# Varying an antibody Fv against the nucleoid-associated protein GYA54_02330

The starting design was an antibody Fv that sat along a helix near the C-terminus of its target, the nucleoid-associated protein GYA54_02330 from Candidatus Kuenenbacteria. The structures and binding outcomes below were all computed rather than measured, so they are plausible guesses at best.

Target sequence: MFGQIKDLYKLKQQAGQLQAMLKDETATAENGGVKITMNGNQEVIGVEINPDLPKEQQEKYLKEAFNEAVKKVQRLMAEKMMGMQ

Starting design: VH: EVQLVQSGAEVKKPGASVKVSCKASGYAFTGNHIHWVRQAPGQGLEWIGGIDPAKGKTKYRQKFQGRVTMTADTSTSTVYMELSSLRSEDTAVYYCARESVMVTPRSPSLTFDVWGQGTLVTVSS VL: DVQVTQSPSSLSASVGDRVTITCRSSQSVEGLLGNDFLSWYLHKPGKAPQLLIYEASKLYSGVPDRFSGSGSGTDFTLTISSLQPEDFATYYCMQATPDGRTFGQGTKVEIK

Co-folded model of the target and the binder:
Amino acid sequence: MFGQIKDLYKLKQQAGQLQAMLKDETATAENGGVKITMNGNQEVIGVEINPDLPKEQQEKYLKEAFNEAVKKVQRLMAEKMMGMQ
Amino acid sequence: EVQLVQSGAEVKKPGASVKVSCKASGYAFTGNHIHWVRQAPGQGLEWIGGIDPAKGKTKYRQKFQGRVTMTADTSTSTVYMELSSLRSEDTAVYYCARESVMVTPRSPSLTFDVWGQGTLVTVSS
Amino acid sequence: DVQVTQSPSSLSASVGDRVTITCRSSQSVEGLLGNDFLSWYLHKPGKAPQLLIYEASKLYSGVPDRFSGSGSGTDFTLTISSLQPEDFATYYCMQATPDGRTFGQGTKVEIK
Repeated sequence: MFGQIKDLYKLKQQAGQLQAMLKDETATAENGGVKITMNGNQEVIGVEINPDLPKEQQEKYLKEAFNEAVKKVQRLMAEKMMGMQ
Repeated sequence: EVQLVQSGAEVKKPGASVKVSCKASGYAFTGNHIHWVRQAPGQGLEWIGGIDPAKGKTKYRQKFQGRVTMTADTSTSTVYMELSSLRSEDTAVYYCARESVMVTPRSPSLTFDVWGQGTLVTVSS
Repeated sequence: DVQVTQSPSSLSASVGDRVTITCRSSQSVEGLLGNDFLSWYLHKPGKAPQLLIYEASKLYSGVPDRFSGSGSGTDFTLTISSLQPEDFATYYCMQATPDGRTFGQGTKVEIK
């Protein structure tokens, strides 16, 4: 991986570009009326709960929605990295 | 166990349409994209397109744009591919494949990790 | 349009042989941060394709370590270090791009 100083500088620039692009992308996952929204840098920007659910069901759906949101963000990352070829 | 199970073989005449199903099990259906790939006799694998079953968003190879429609039914965990205006060169085995994100230390990548058993579509006059 | 060309189109080999298959893309498969969006598949008649290698060189779970991938940019290689009876099949590389997925034309590995 390590070559000349020039190659390392290029990688740093590209990582910054990727972060900037990912901040503007969002992914949403919903399960049982519980909804999680994340941006491409895995920052949670929205949580909607279903107030009619028992506590244990809300926790289950919230866990599932978070895990699905992370999975969707990982796909967004792959797609952006692919698009910058 | 993750599985993709496809509908049975079809025989069609030129100009007709065919609709092939792909039923997913063993994973969260809306968590992965599904792609379609075919192999005509004596030929290699050819990508047709893919669908995000969560949103119904599709992407098709240009060659098939206007003739192919992919849909998803989340209630049955099933993806469909419909190919219209069939020609003899559309005779092929059609595969559905699950596209997974492979997480690595550097970055994720996209591959077809699970495939359906294939559906033979024969187009003959 | 991306074009992916494999070489050779076919080859004959014996059990125990070292086999090398190349894949060349008309455009770089290298993504941001230097990763390569290239994968390798095995396909036998009457069976579904099977994933072997992802990200050019990473071995998929359950795939024997006699399979290895190498290369970067436009030129990639699949190597089978010691060919086994179950390895007689057609092998495909695939490039992923924002516009879609492109398979090479395939390389048929036949028993000598």

Numbering runs sequentially along each chain, not by an antibody scheme. Binder residues are labelled VH or VL, and unlabelled residues belong to the target.

At the basic end of the site, VH N32 hydrogen-bonded to K71, while VH H33 lay against R75 and VH E99 formed a salt bridge with it. VH V101, S107, P108 and L110, all in CDR-H3, covered the helix from Q74 to M81. The light chain gathered around M81, M82 and M84 and reached across to Q14, A15 and L18 on another helix.

## Round 1: VL V29I and VL E30K

Both substitutions fell in CDR-L1, where VL V29 and VL E30 only grazed Q85. The sequence containing them was predicted to bind about as tightly as the start, which was kept.

VL I29 still grazed Q85, VL K30 brushed M81 and Q85, and VL L33 gained contact with L11. Tolerance of a charge reversal suggested that charge mattered little at this edge.

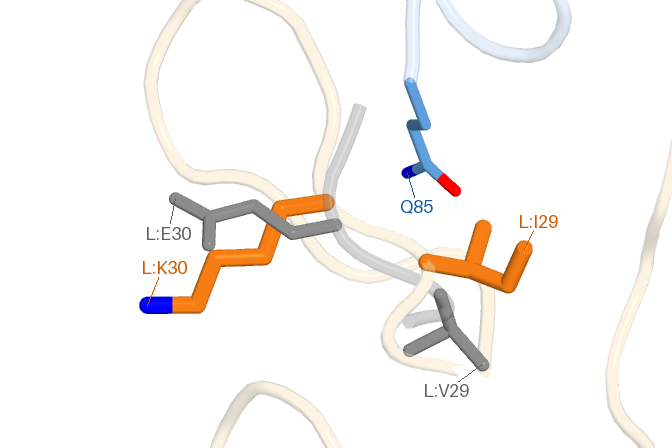
VL V29I and VL E30K beside Q85, with old side chains in gray, new ones in orange and the target in blue. Each close-up shows one of several predicted models, with close polar atoms joined by dashes; the text counts only contacts that most of the models share.

## Round 2: VH N32E and VL E30D

VH N32, the CDR-H1 residue hydrogen-bonded to K71, became glutamate, and VL E30, lightly touching Q85, became aspartate. The binder bearing both outperformed the start in the prediction and became the best design so far.

VH E32 lay against K71 and formed salt bridges with K71 and R75. VL D30 had no lasting contact, and VL R101 no longer sat near the like-charged R75. Placing an acid between basic residues a helical turn apart was the likely benefit, although neither substitution was tested alone.

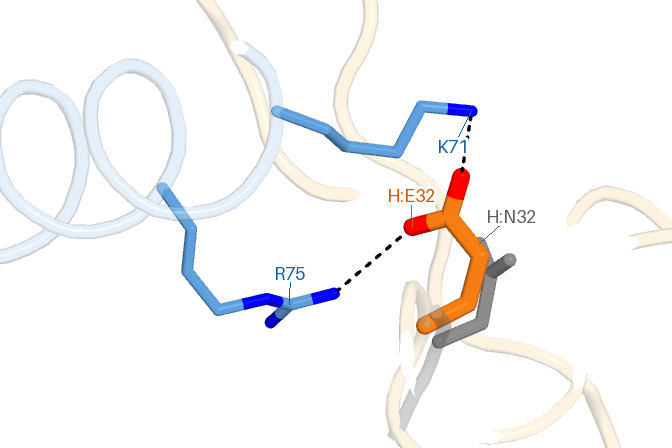
VH N32E with target residues K71 and R75.

## Round 3: VH S107N and VH L110D

In CDR-H3, VH S107 rested on M81 and became asparagine, while VH L110 rested on R75 and A78 and became aspartate. Predicted affinity declined steeply from the best design so far, and the pair was dropped.

The variant could not be placed reliably on the target, leaving no contacts to read. Burying a charge where leucine had covered A78 was a plausible cause, but the asparagine may have contributed.

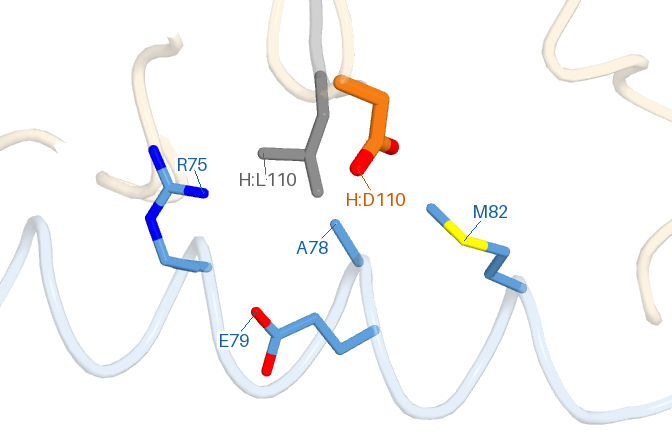
VH L110D laid onto the earlier design's pose, with R75, A78, E79 and M82.

## Round 4: VH S107W and VL F37Y

Tryptophan replaced VH S107 over M81, and tyrosine replaced VL F37, a CDR-L1 residue against M81 and M82. Modelled binding was greatly weakened relative to the best design so far, so neither was kept.

VH W107 reached L18, L22, M77 and M81, but the binder shifted. VL Y37 held only M82, VL A96 lost M82 and VH L110 lost R75, while CDR-H3 found new contacts at K71 and Q74. Added bulk at either position may have pushed the Fv out of a better fit.

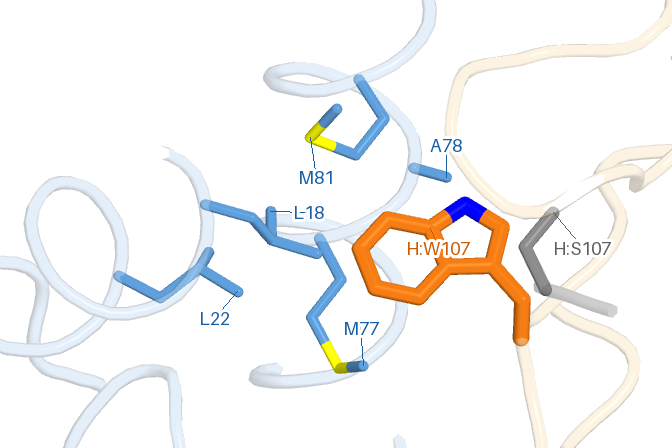
VH S107W among L18, L22, M77, A78 and M81.

## Round 5: VL L33I

VL L33, a CDR-L1 leucine touching L11 and M81, became isoleucine. This was predicted to leave binding essentially unchanged, and leucine stayed.

VL I33 kept L11, exchanged M81 for Q14, L18 and M84, and made a backbone hydrogen bond to Q14. The two isomers apparently offered comparable ways to cover this largely hydrophobic patch.

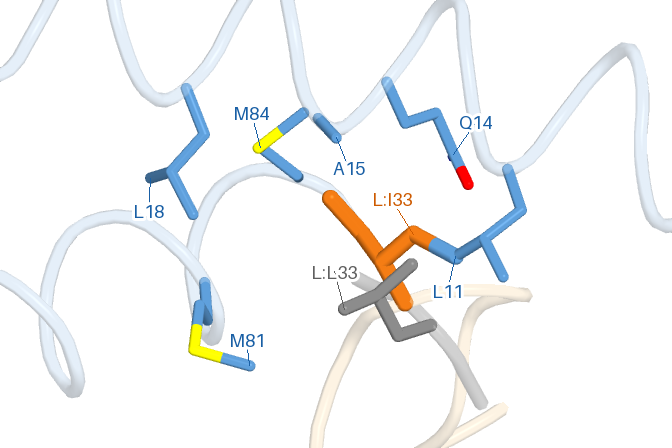
VL L33I with L11, Q14, A15, L18, M81 and M84.

## Round 6: VL L32N and VL T97K

Asparagine replaced VL L32, which nestled against Q14, L18, M81 and M84 and shared a backbone hydrogen bond with M81. Lysine replaced VL T97, which skimmed M82 from CDR-L3. The predicted effect on binding was negligible, and the pair was set aside.

VL N32 kept only glancing contacts, VL K97 brushed M82 and Q85, and VH S107 came off M81. The contacts did not explain why losing so much packing cost so little.

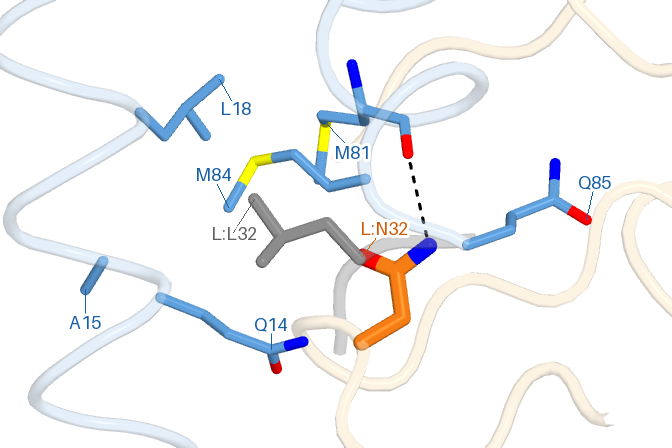
VL L32N with Q14, A15, L18, M81, M84 and Q85.

## Round 7: VL P98A

VL P98 in CDR-L3 leaned on M82. The sequence containing alanine there was predicted to bind with much the same tightness, so proline remained.

VL A98 only skimmed M82 and G83, and VH S107 again lost M81. Neither contact appeared essential.

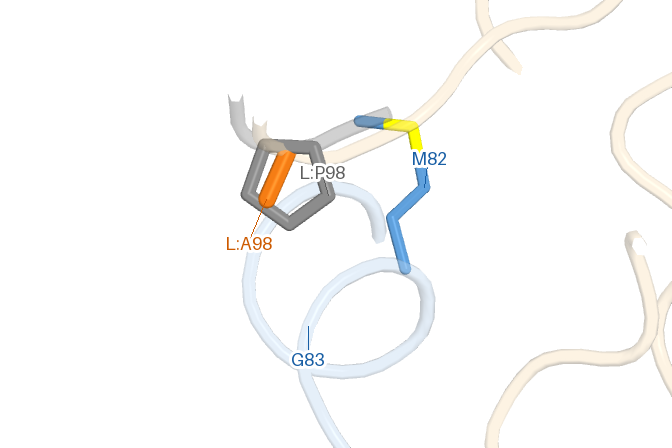
VL P98A beside M82 and G83.

## Round 8: VL A96L

VL A96, also in CDR-L3, sat against M82. The binder bearing leucine there was modelled to perform like the best design so far and was not adopted.

Despite its size, VL L96 made only faint contact with M82, suggesting that there was no pocket for the extra carbons to fill.

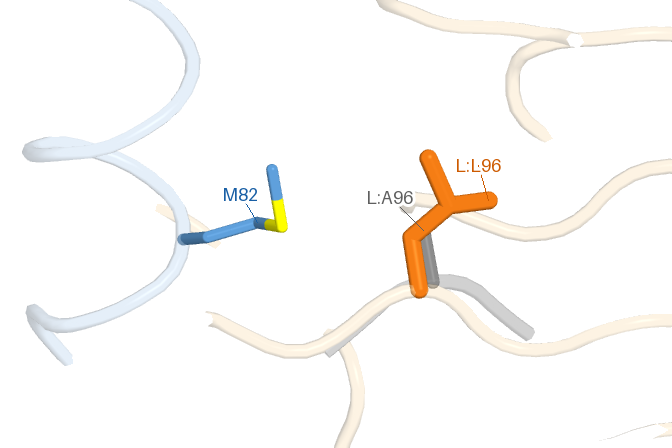
VL A96L beside M82.

## Round 9: VH E99Q and VL F37I

Glutamine replaced VH E99, which held R75 through a salt bridge and a backbone hydrogen bond. Isoleucine replaced VL F37 against M81 and M82. Computed affinity fell far below that of the best design so far, and both were discarded.

No dependable binding arrangement emerged. Losing the charge that paired with R75, the aromatic ring that suited the methionines, or both could have been responsible.

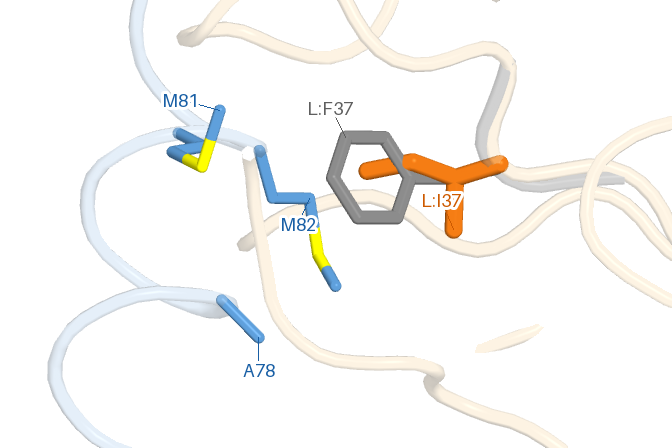
VL F37I laid onto the earlier design's pose, with A78, M81 and M82.

## Round 10: VH L110D and VL N35V

VH L110, against R75 and A78, again became aspartate, this time alongside valine in place of VL N35, which grazed M81 from CDR-L1. Predicted binding was sharply weakened, and the best design so far stood.

The Fv's position was once more uncertain. The aspartate shared with round 3 was the leading suspect, since stripping water from a carboxylate against a nonpolar surface is costly, though it was never tested alone.

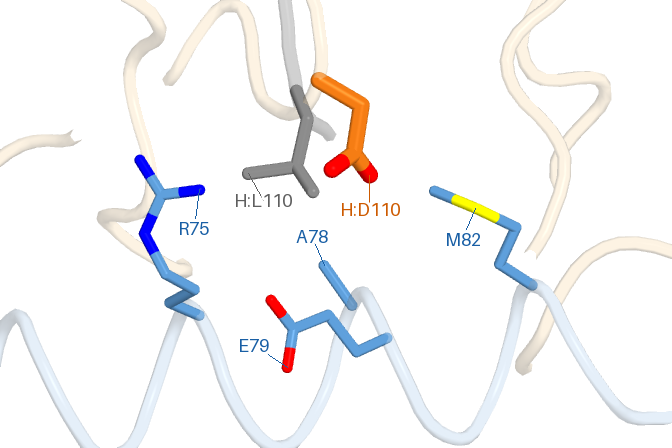
VH L110D overlaid on the earlier design's pose near R75, A78, E79 and M82.

## Round 11: VH T30Y and VL R101L

VH T30 in CDR-H1, then hydrogen-bonded to E68, became tyrosine. VL R101 in CDR-L3, marginally touching M82, became leucine. The pair was predicted to weaken binding severely and was dropped.

The modelled complex was too uncertain to interpret. Tyrosine may not have fitted where threonine bonded, or the arginine may have supported the neighbouring loops.

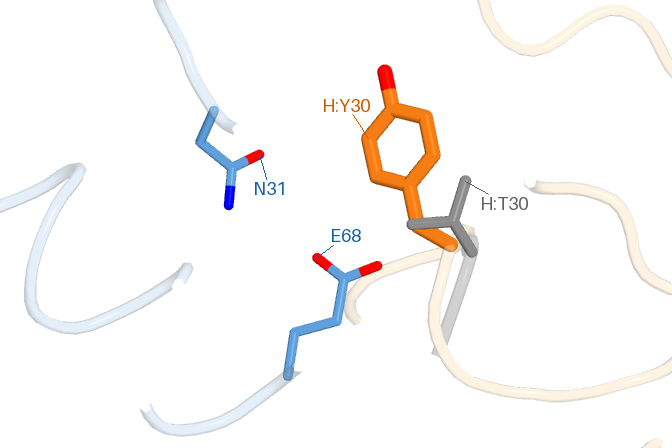
VH T30Y laid onto the earlier design's pose, with the target's N31 and E68.

## Round 12: VH S107A

VH S107, resting on M81, lost its hydroxyl to become alanine. In the prediction this did next to nothing to binding, and serine stayed.

VH A107 still rested on M81, so the hydroxyl was probably dispensable.

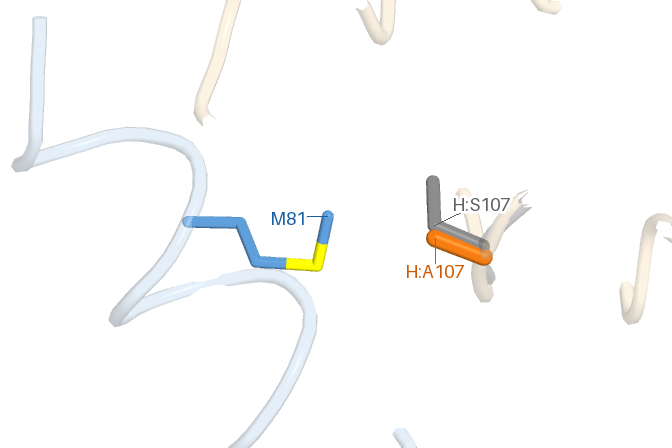
VH S107A beside M81.

## Round 13: VH G31V

VH G31 in CDR-H1 lay just within reach of E68 and K71. The sequence containing valine there was predicted to bind more tightly and became the best design so far.

VH V31 settled against both residues. Charged side chains have nonpolar stems, and valine probably covered these where glycine had left a gap. It may also have stiffened the loop.

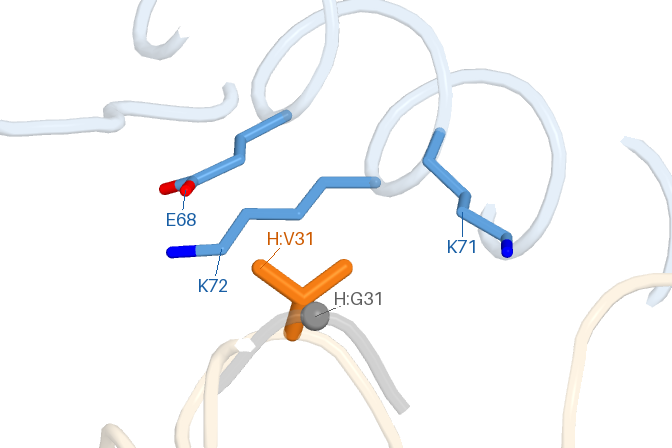
VH G31V with E68, K71 and K72.

## Round 14: VH A54D and VH S107G

Aspartate replaced VH A54, which brushed K72 from CDR-H2, and glycine replaced VH S107 over M81. The binder bearing both was predicted to outperform the best design so far and took its place.

VH D54 formed a salt bridge with K72, while VH G107 had no stable contact. VH P108 traded Q74 for M81, VH V103 picked up Q74, and VH L110 lost R75. The salt bridge was the simplest explanation, but the resettling of CDR-H3 could also have helped.

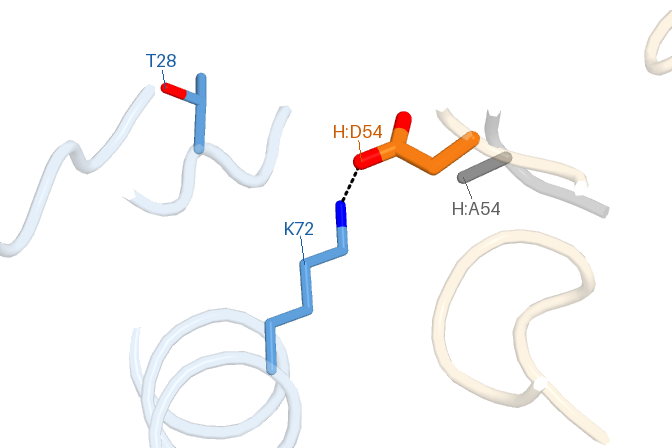
VH A54D with the target's T28 and K72.

## Round 15: VL N35A

VL N35, at the fringe of M81, became alanine. Predicted affinity showed no real departure from the best design so far, and asparagine was retained.

VL A35 stayed at that fringe. Elsewhere, VH P108 took Q74 back from VH V103, VH L110 regained R75, and VL L33 made a backbone hydrogen bond to Q14, apparently with little net effect.

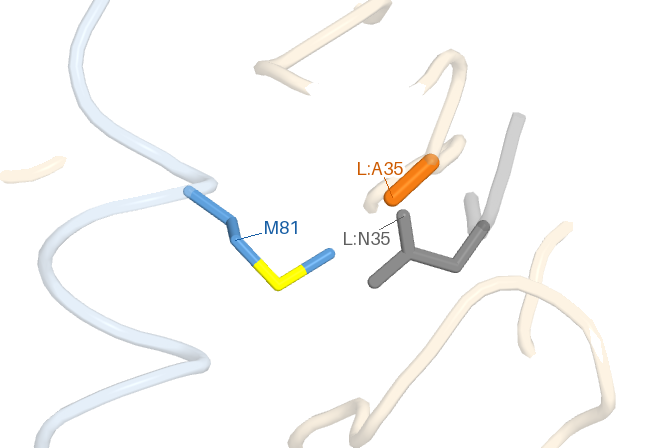
VL N35A beside M81.

## Round 16: VH S109V and VL D30E

VH S109 in CDR-H3, which had no persistent target contact, became valine. VL D30, now grazing M84 and Q85, returned to glutamate. Modelled binding was about unchanged, and neither was carried forward.

VH V109 brushed A78, VL E30 brushed Q85, and VH L110 regained R75. The seeming indifference at VL position 30 pointed to VH N32E as the likelier source of the gain in round 2.

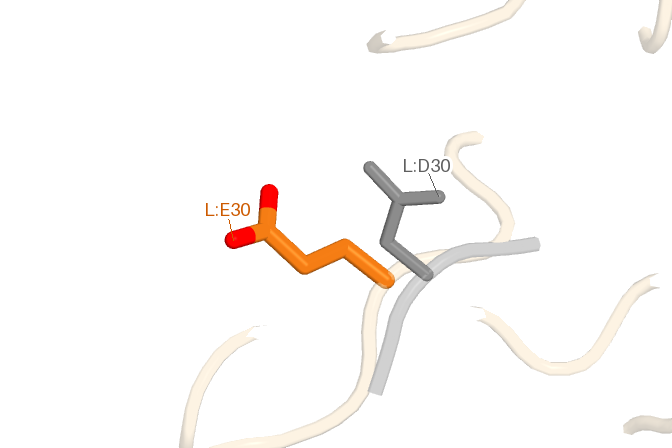
VL D30E, with no target residue close enough to be drawn.

## The resulting design

The best design overall came from round 14 and carried VH G31V, VH N32E, VH A54D, VH S107G and VL E30D. It was predicted to bind far better than the start, with a confidently modelled interface.

Final design: VH: EVQLVQSGAEVKKPGASVKVSCKASGYAFTVEHIHWVRQAPGQGLEWIGGIDPDKGKTKYRQKFQGRVTMTADTSTSTVYMELSSLRSEDTAVYYCARESVMVTPRGPSLTFDVWGQGTLVTVSS VL: DVQVTQSPSSLSASVGDRVTITCRSSQSVDGLLGNDFLSWYLHKPGKAPQLLIYEASKLYSGVPDRFSGSGSGTDFTLTISSLQPEDFATYYCMQATPDGRTFGQGTKVEIK

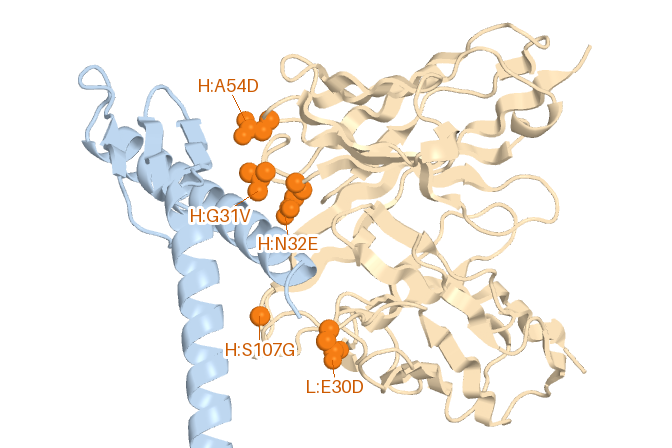
The whole final complex, with the target in pale blue, the binder in pale orange and side chains that differ from the start as orange spheres.

## What this target wants from a binder

The predictions favored acids facing the target's basic patch: VH E32 between K71 and R75, VH D54 at K72, and VH E99 at R75. Each was varied only in a pair, so their separate contributions remained inferences. The one gain traced to a single substitution came from a compact hydrophobic residue, VH V31, against E68 and K71.

Along the nonpolar stretch from M77 to M82, the favored designs kept VH P108, a leucine at VH 110 and a phenylalanine at VL 37. Small residues suited VH 107, where serine, alanine and glycine were all accommodated. The light-chain rim tolerated many substitutions with little predicted change.

The predictions argued against aspartate at VH 110. They also counselled caution over larger residues at VH 107, neutralizing VH E99, and replacing VL F37, VH T30 or VL R101, although each of those large losses involved a second substitution.